Student: Which surface of the target does this nanobody cover? The target is a bacterial DUF427 domain-containing protein.

Target sequence: MPKAIWNDEIIAESDDIVVVEGNTYFPRTSVREDVLRPSDTHTVCPWKGKASYYTLESGGHVTQDAVWYYPDPKPDAKAVRDRVAFKKNVKVEV

Starting nanobody: EVQLVESGGGLVQPGGSLTLSCAASGFTVSDYPMAWYRQAPGKKRELVAGIRLSGKLVYDDSVKGRFTISRDNAKNSVYLQMNSLRAEDTAVYYCARSLTLNGPSPNDVWGQGTLVTVSS

Predicted starting complex, target first:
């Protein structure tokens, strides 16, 4: 079963994944709420739309903006709706 | 079906030893953090010992040097060797498959528990 691993912990686990531009997107509901912190960081992708971010925090370990998602994806990117992806400092095992 | 079955609990005198066993089925024990928790009457369930994904071992301070957690991947099992047992170690001991060792969470899978009683 696909997993996202950070800080020697499993932070997301699901068979329901989508790969877009080499990034694995997990269902938002599969992500542990206890590690997510809000972030004011936003970026813009021309075809996916405006990305929002979460910071990961657990037991004094912090990785800023390690999780991104598109709350309102453009029509061609609807496959990433209600999903999150992880920066490279989060290990994704498929 | 994911299942955890604990065994090895019982009555033991102070200073005695017990080995708890946890047989896992429906998943591979090396793919998850694995832990032993205990719950004494009137208290919350608390971490005793755990094995992180990396294989790093974690112990509660009250059991360090007395308890040893181990894993046998061939038998898909986790063990807790308990030495120099004290009255305060009396509790129901639970095996858990976890996502984290920072405490109990809704995603944890639990066994039924095995009672350890340390009494003269």
């Amino acid at each position: 079963m696909p997993k996202a691993i950070w800080n020697d912990e499993i932070i997301a686990e699901s068979d329901d994944i989508v790969v877009v531009e080499g990034n694995t997107y997990f269902p938002r509901t599969s992500v542990r709420e206890d590690v997510l912190r809000p972030s004011d960081t936003h970026t813009v992708c021309p075809w996916k739309g405006k990305a929002s971010y979460y910071t990961l925090e657990s037991g004094g370990h912090v990785t800023q903006d390690a999780v991104w998602y598109y709350p309102d994806p453009k029509p061609d990117a609807k496959a990433v709706r209600d999903r999150v992806a992880f920066k490279k400092n989060v290990k994704v095992e498929v | 079906e994911v299942q955890l079955v604990e065994s090895g609990g019982g009555l033991v005198q102070p200073g005695g030893s017990l080995t708890l066993s946890c047989a896992a089925s429906g998943f591979t024990v090396s793919d998850y953090p694995m832990a032993w928790y205990r719950q004494a009457p009137g208290k919350k369930r608390e971490l005793v010992a755990g094995i992180r994904l990396s294989g790093k071992l974690v112990y509660d301070d009250s059991v360090k040097g007395r308890f040893t957690i181990s894993r046998d991947n061939a038998k898909n099992s986790v063990y807790l060797q308990m030495n120099s047992l004290r009255a305060e170690d009396t509790a129901v001991y639970y095996c858990a498959r976890s996502l984290t060792l920072n405490g109990p969470s809704p995603n944890d899978v639990w066994g039924q528990g095995t009672l350890v009683t340390v009494s003269s």

Tutor: It covers a patch of strands and a loop, where the target's acidic D8, E9 and E13 lie beside its hydrophobic I5 and I10. In the binder's CDR1, Y32 and P33 rest on target I10, and Y32 also meets target K3 and hydrogen-bonds to E13. In CDR2, R52, L53 and S54 gather around target D8. In CDR3, L99 pairs backbone to backbone with target I10, while T100 and N102 reach target E9. Numbering runs sequentially along each chain, not by an antibody scheme. All structures and binding changes here are computed rather than measured.

Student: What does N102→D do in the binder's CDR3?

Tutor: Predicted affinity decreases sharply. N102 hydrogen-bonds to target E9 and S58, but with aspartate the nanobody has no reliable placement. A negative charge beside E9 is probably repelled.

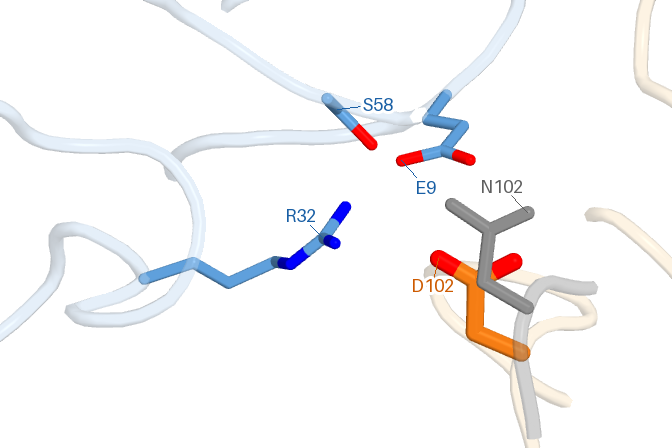
N102→D near target E9, R32 and S58, with the old side chain gray, the new one orange and target residues blue. Throughout, dashed lines are the polar contacts of just the one model drawn; the description keeps to bonds found in a majority of the models.

Student: What about L53→H + L99→V, in CDR2 and CDR3?

Tutor: The pair is strongly disfavored by the calculation. Binder L53 lies against target I5, D8 and I10, and binder L99 against target I10 and R32. No dependable complex emerges for this candidate. A polar ring and a shorter side chain may cover the hydrophobic patch poorly, but their effects cannot be separated.

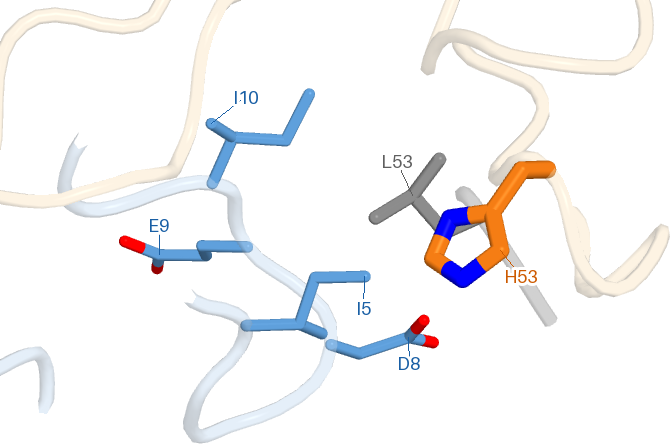
L53→H, overlaid on the earlier pose, with target I5, D8, E9 and I10.

Student: And N102→H?

Tutor: Predicted affinity is essentially unchanged, so the starting design remains the current lead. Histidine keeps the hydrogen bond to target E9 and loses that to S58, while binder R52 gains a salt bridge with target D8. The S58 bond seems dispensable here.

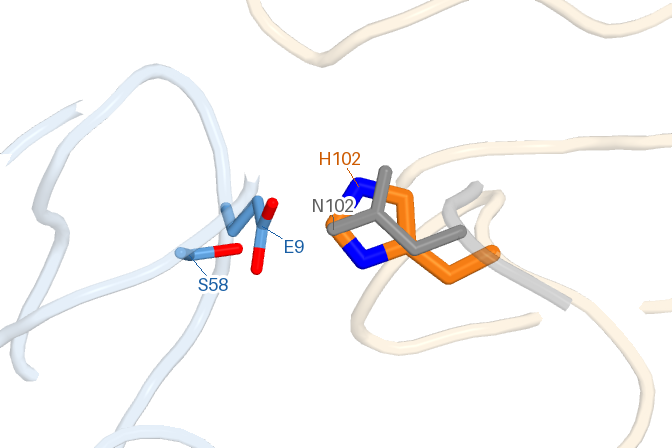
N102→H with target E9 and S58.

Student: How does S54→N + T100→D fare?

Tutor: It gives a large predicted loss. Binder S54 hydrogen-bonds to target D8, and binder T100 bonds to target E9 while touching R32. The candidate's position is too uncertain to read new contacts. Another acid near E9 is a plausible problem, though either mutation could be responsible.

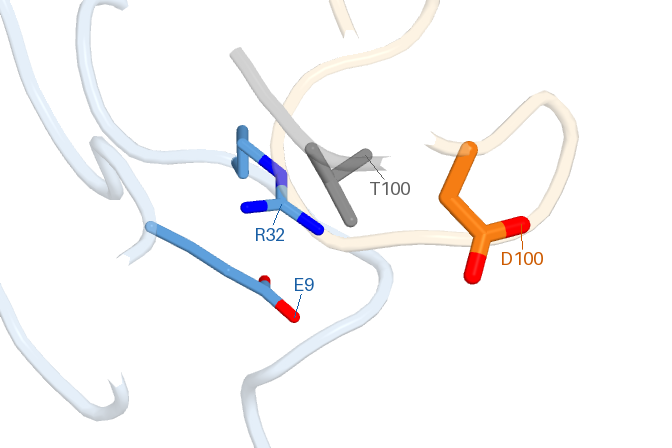
T100→D, overlaid on the earlier pose, with target E9 and R32.

Student: What happens with T100→I?

Tutor: It is expected to reduce affinity greatly, and the modelled docking becomes unreliable. Isoleucine is branched like threonine but lacks the hydroxyl that can bond to target E9. A purely hydrocarbon side chain may be a poor neighbor for the target's charged E9 and R32.

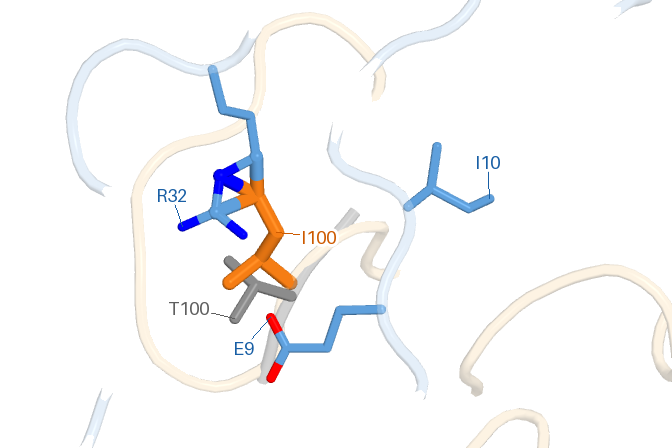
T100→I with target E9, I10 and R32.

Student: And R52→N + L53→K, both in CDR2?

Tutor: Predicted affinity decreases steeply. Both original residues touch target D8, and the leucine also covers target I5 and I10. The candidate has no trustworthy bound arrangement. It moves a positive charge toward those isoleucines, which could be costly, but the pair does not isolate a cause.

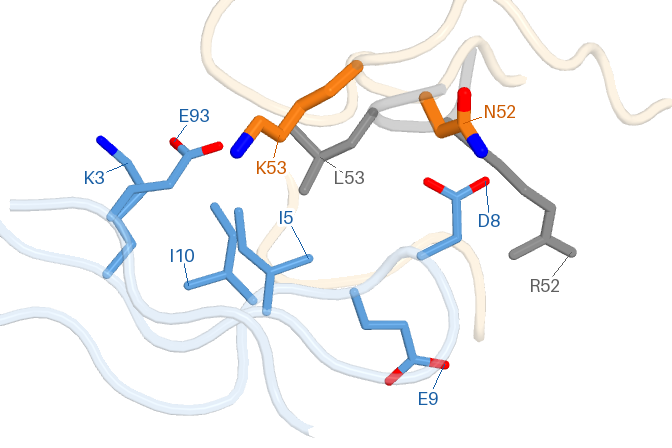
R52→N + L53→K, overlaid on the earlier pose, near target I5, D8, E9 and I10.

Student: What does R52→E do?

Tutor: The calculation strongly disfavors it. Arginine sits against target D8, whereas the glutamate version cannot be placed with any certainty. Reversing the charge likely sets up repulsion with that aspartate.

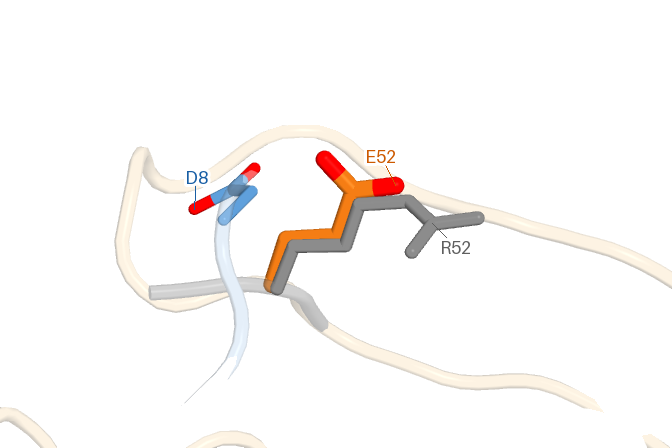
R52→E, overlaid on the earlier pose, with target D8.

Student: How about T100→H + N102→R in CDR3?

Tutor: Predicted affinity increases, and this candidate becomes the current lead, with both mutations carried forward. Binder H100 stays against target E9 and R32 without threonine's hydrogen bond, so that bond is apparently not essential. Binder R102 keeps a hydrogen bond to target S58 and forms salt bridges with E9 and the helical D34, despite lying near the target's positive R32. Those bridges look attractive, but this comparison cannot assign the gain to either mutation.

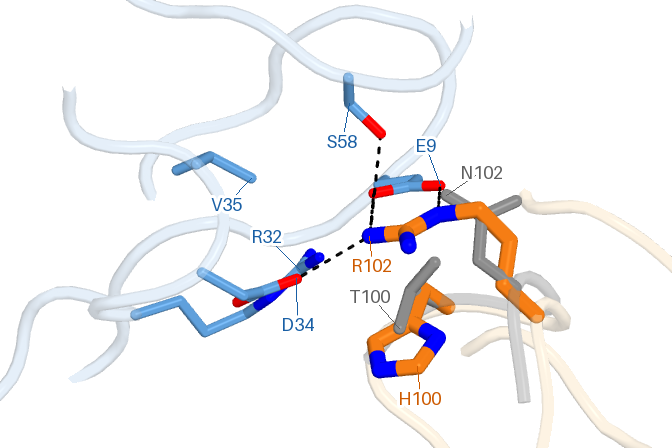
T100→H + N102→R with target E9, R32, D34, V35 and S58.

Student: What does L53→K do on that background?

Tutor: It brings a large predicted loss. In the current lead, binder L53 contacts target I5, D8, E9 and I10; with lysine, no credible complex is found. This time the mutation stands alone, suggesting that the nearby acids do not compensate for putting a charge on the hydrophobic patch.

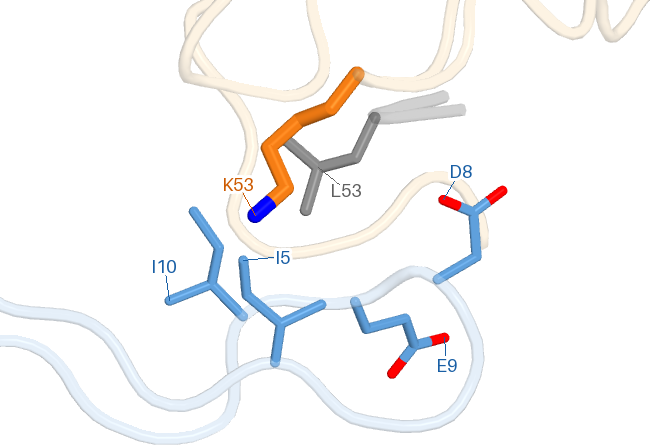
L53→K, overlaid on the earlier pose, with target I5, D8, E9 and I10.

Student: And S54→H, next door?

Tutor: Predicted affinity falls far below the current lead's. Histidine retains serine's hydrogen bonding to target D8 and also presses against it. However, binder R52 loses its contact with D8, and binder L53 loses its backbone hydrogen bond there. The larger ring may disturb how the whole loop sits.

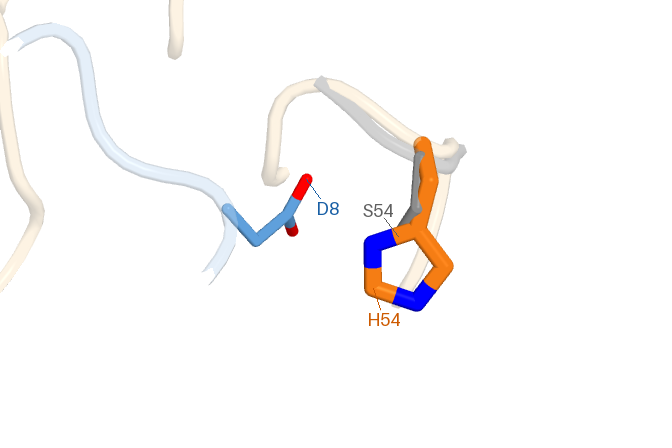
S54→H with target D8.

Student: What about S54→Y?

Tutor: It is disfavored by the calculation, though less severely than histidine. Tyrosine leans on target I5 and gives up the hydrogen bonds to D8. Binder R52 also leaves D8, and binder L53 loses its backbone bond to D8 and its contact with target E9. The new hydrophobic contact seems insufficient to repay these losses.

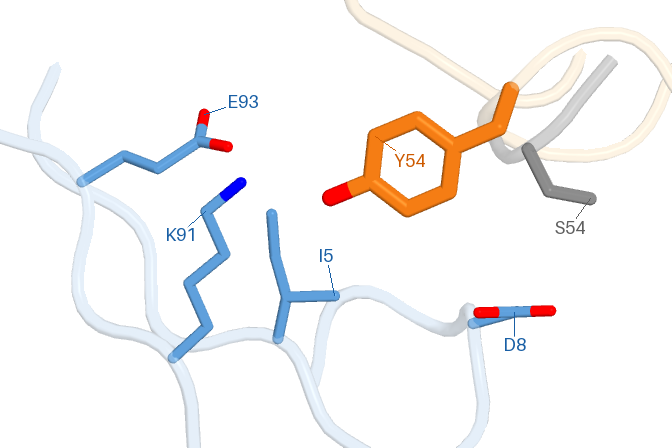
S54→Y with target I5, D8, K91 and E93.

Student: How does R102→H compare?

Tutor: Predicted affinity holds about level, and the current lead keeps R102. Histidine touches and hydrogen-bonds to target E9, giving up the salt bridges and the S58 bond but also avoiding the like charge near target R32. So the bridges appear unnecessary. Since H102 matches the start when paired with T100, yet matches the improved lead when paired with H100, binder H100 probably supplies much of the earlier gain.

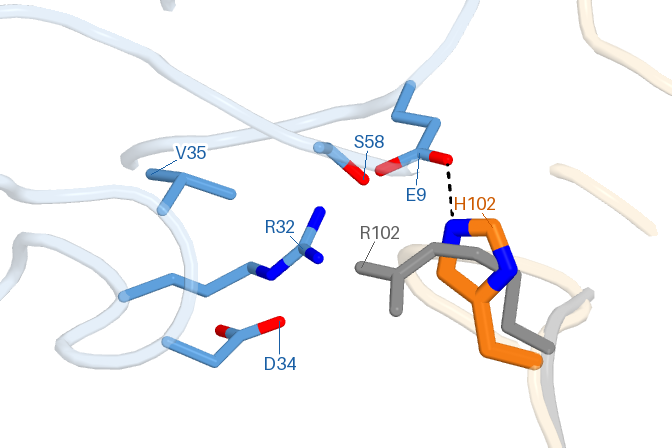
R102→H with target E9, R32, D34, V35 and S58.

Student: And R52→L + R102→Y?

Tutor: Together they are expected to reduce affinity. Binder L52 still touches target D8. Binder Y102 hydrogen-bonds to target E9 and rests against E9 and G59, without arginine's salt bridges, while binder L53 loses contact with E9. Removing two positive charges may weaken attraction to this acidic surface, but neither mutation is tested alone.

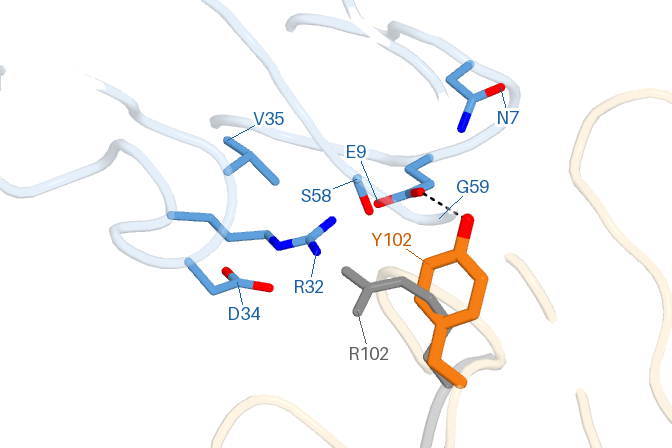
R102→Y near target E9, R32, D34, S58 and G59.

Student: What does L99→F do in CDR3?

Tutor: It gives a predicted gain, and F99 joins the current lead. Phenylalanine preserves the backbone pairing with target I10 and the contacts with I10 and R32, and it extends to target E13. The broader ring plausibly covers this strand surface more fully. The gain comes even though binder L53 loses its contact with I10 and its backbone bond to target D8.

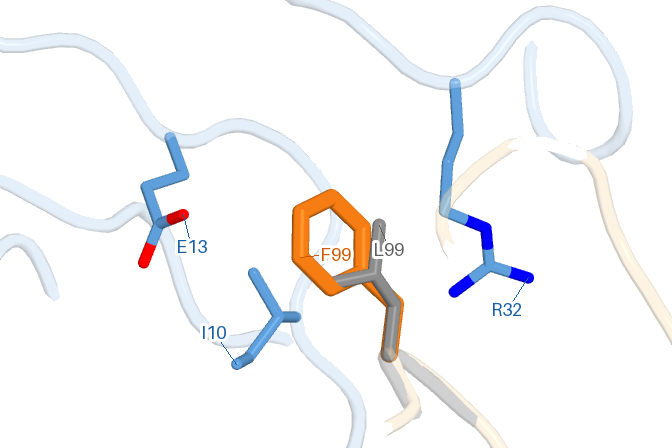
L99→F with target I10, E13 and R32.

Student: How about S54→E?

Tutor: Predicted affinity decreases markedly. The backbone hydrogen bond to target D8 survives, but serine's side-chain bond is gone, and a negative carboxylate now lies against that aspartate. Repulsion likely adds to the difficulty of fitting a larger residue here.

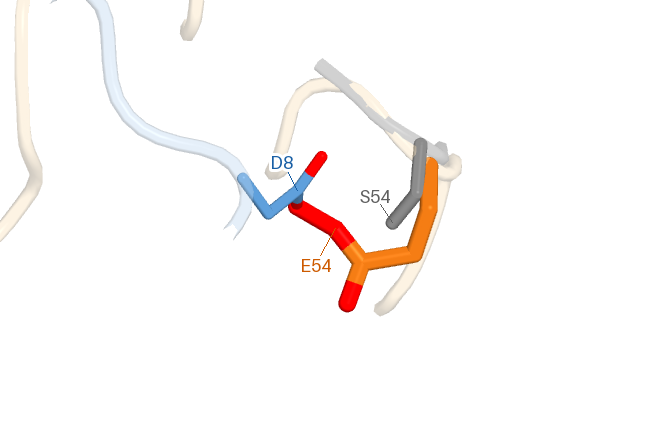
S54→E with target D8.

Student: And L53→F + S54→R?

Tutor: This candidate is heavily disfavored by the calculation. Binder F53 keeps contact with target I5 and D8 but not E9. Binder R54 retains the backbone bond to D8 and loses the side-chain one; it forms a salt bridge with target E93 but also approaches the target's positive K91. Crowding or repulsion may outweigh the new bridge, with each mutation's share unknown.

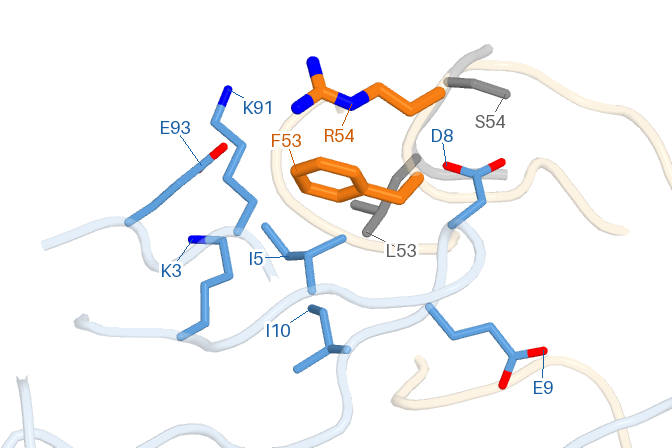
L53→F + S54→R near target I5, D8, E9, K91 and E93.

Student: Which design comes out best overall?

Tutor: The one carrying L99→F + T100→H + N102→R. Its predicted affinity is far above the start's, and its interface is modelled with confidence.

Final nanobody: EVQLVESGGGLVQPGGSLTLSCAASGFTVSDYPMAWYRQAPGKKRELVAGIRLSGKLVYDDSVKGRFTISRDNAKNSVYLQMNSLRAEDTAVYYCARSFHLRGPSPNDVWGQGTLVTVSS

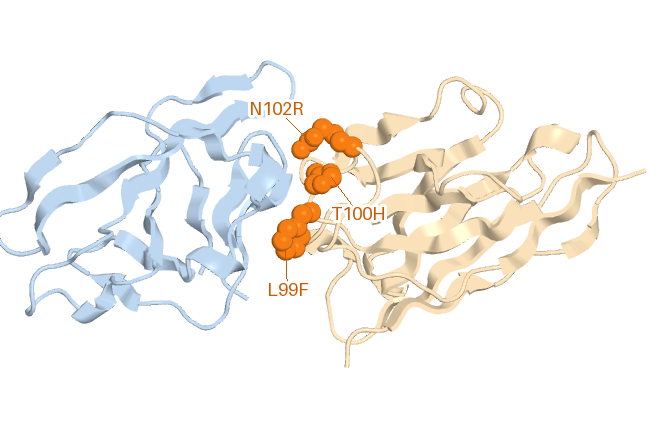
The whole final complex, with the target pale blue, the binder pale orange and side chains that differ from the start as orange spheres.

Student: So what does this target want from a binder?

Tutor: The predictions favor hydrophobic cover for the target's I5 and I10, bordered by polar or positive groups facing D8 and E9. In the binder's CDR3, that means phenylalanine at 99 with its backbone paired to I10, histidine at 100, and a hydrogen-bond donor such as arginine or histidine at 102. In CDR2, they favor keeping arginine at 52, leucine at 53 and a small serine at 54 bonded to target D8. Binder Y32 and P33 also support the interface, though no candidate tests them.

The predictions disfavor acidic side chains at binder positions 52, 54 and 102, and possibly 100, as well as lysine at 53, isoleucine at 100 and bulkier replacements at 54. They also suggest judging a new salt bridge or hydrophobic contact by what the surrounding loop gives up to make it.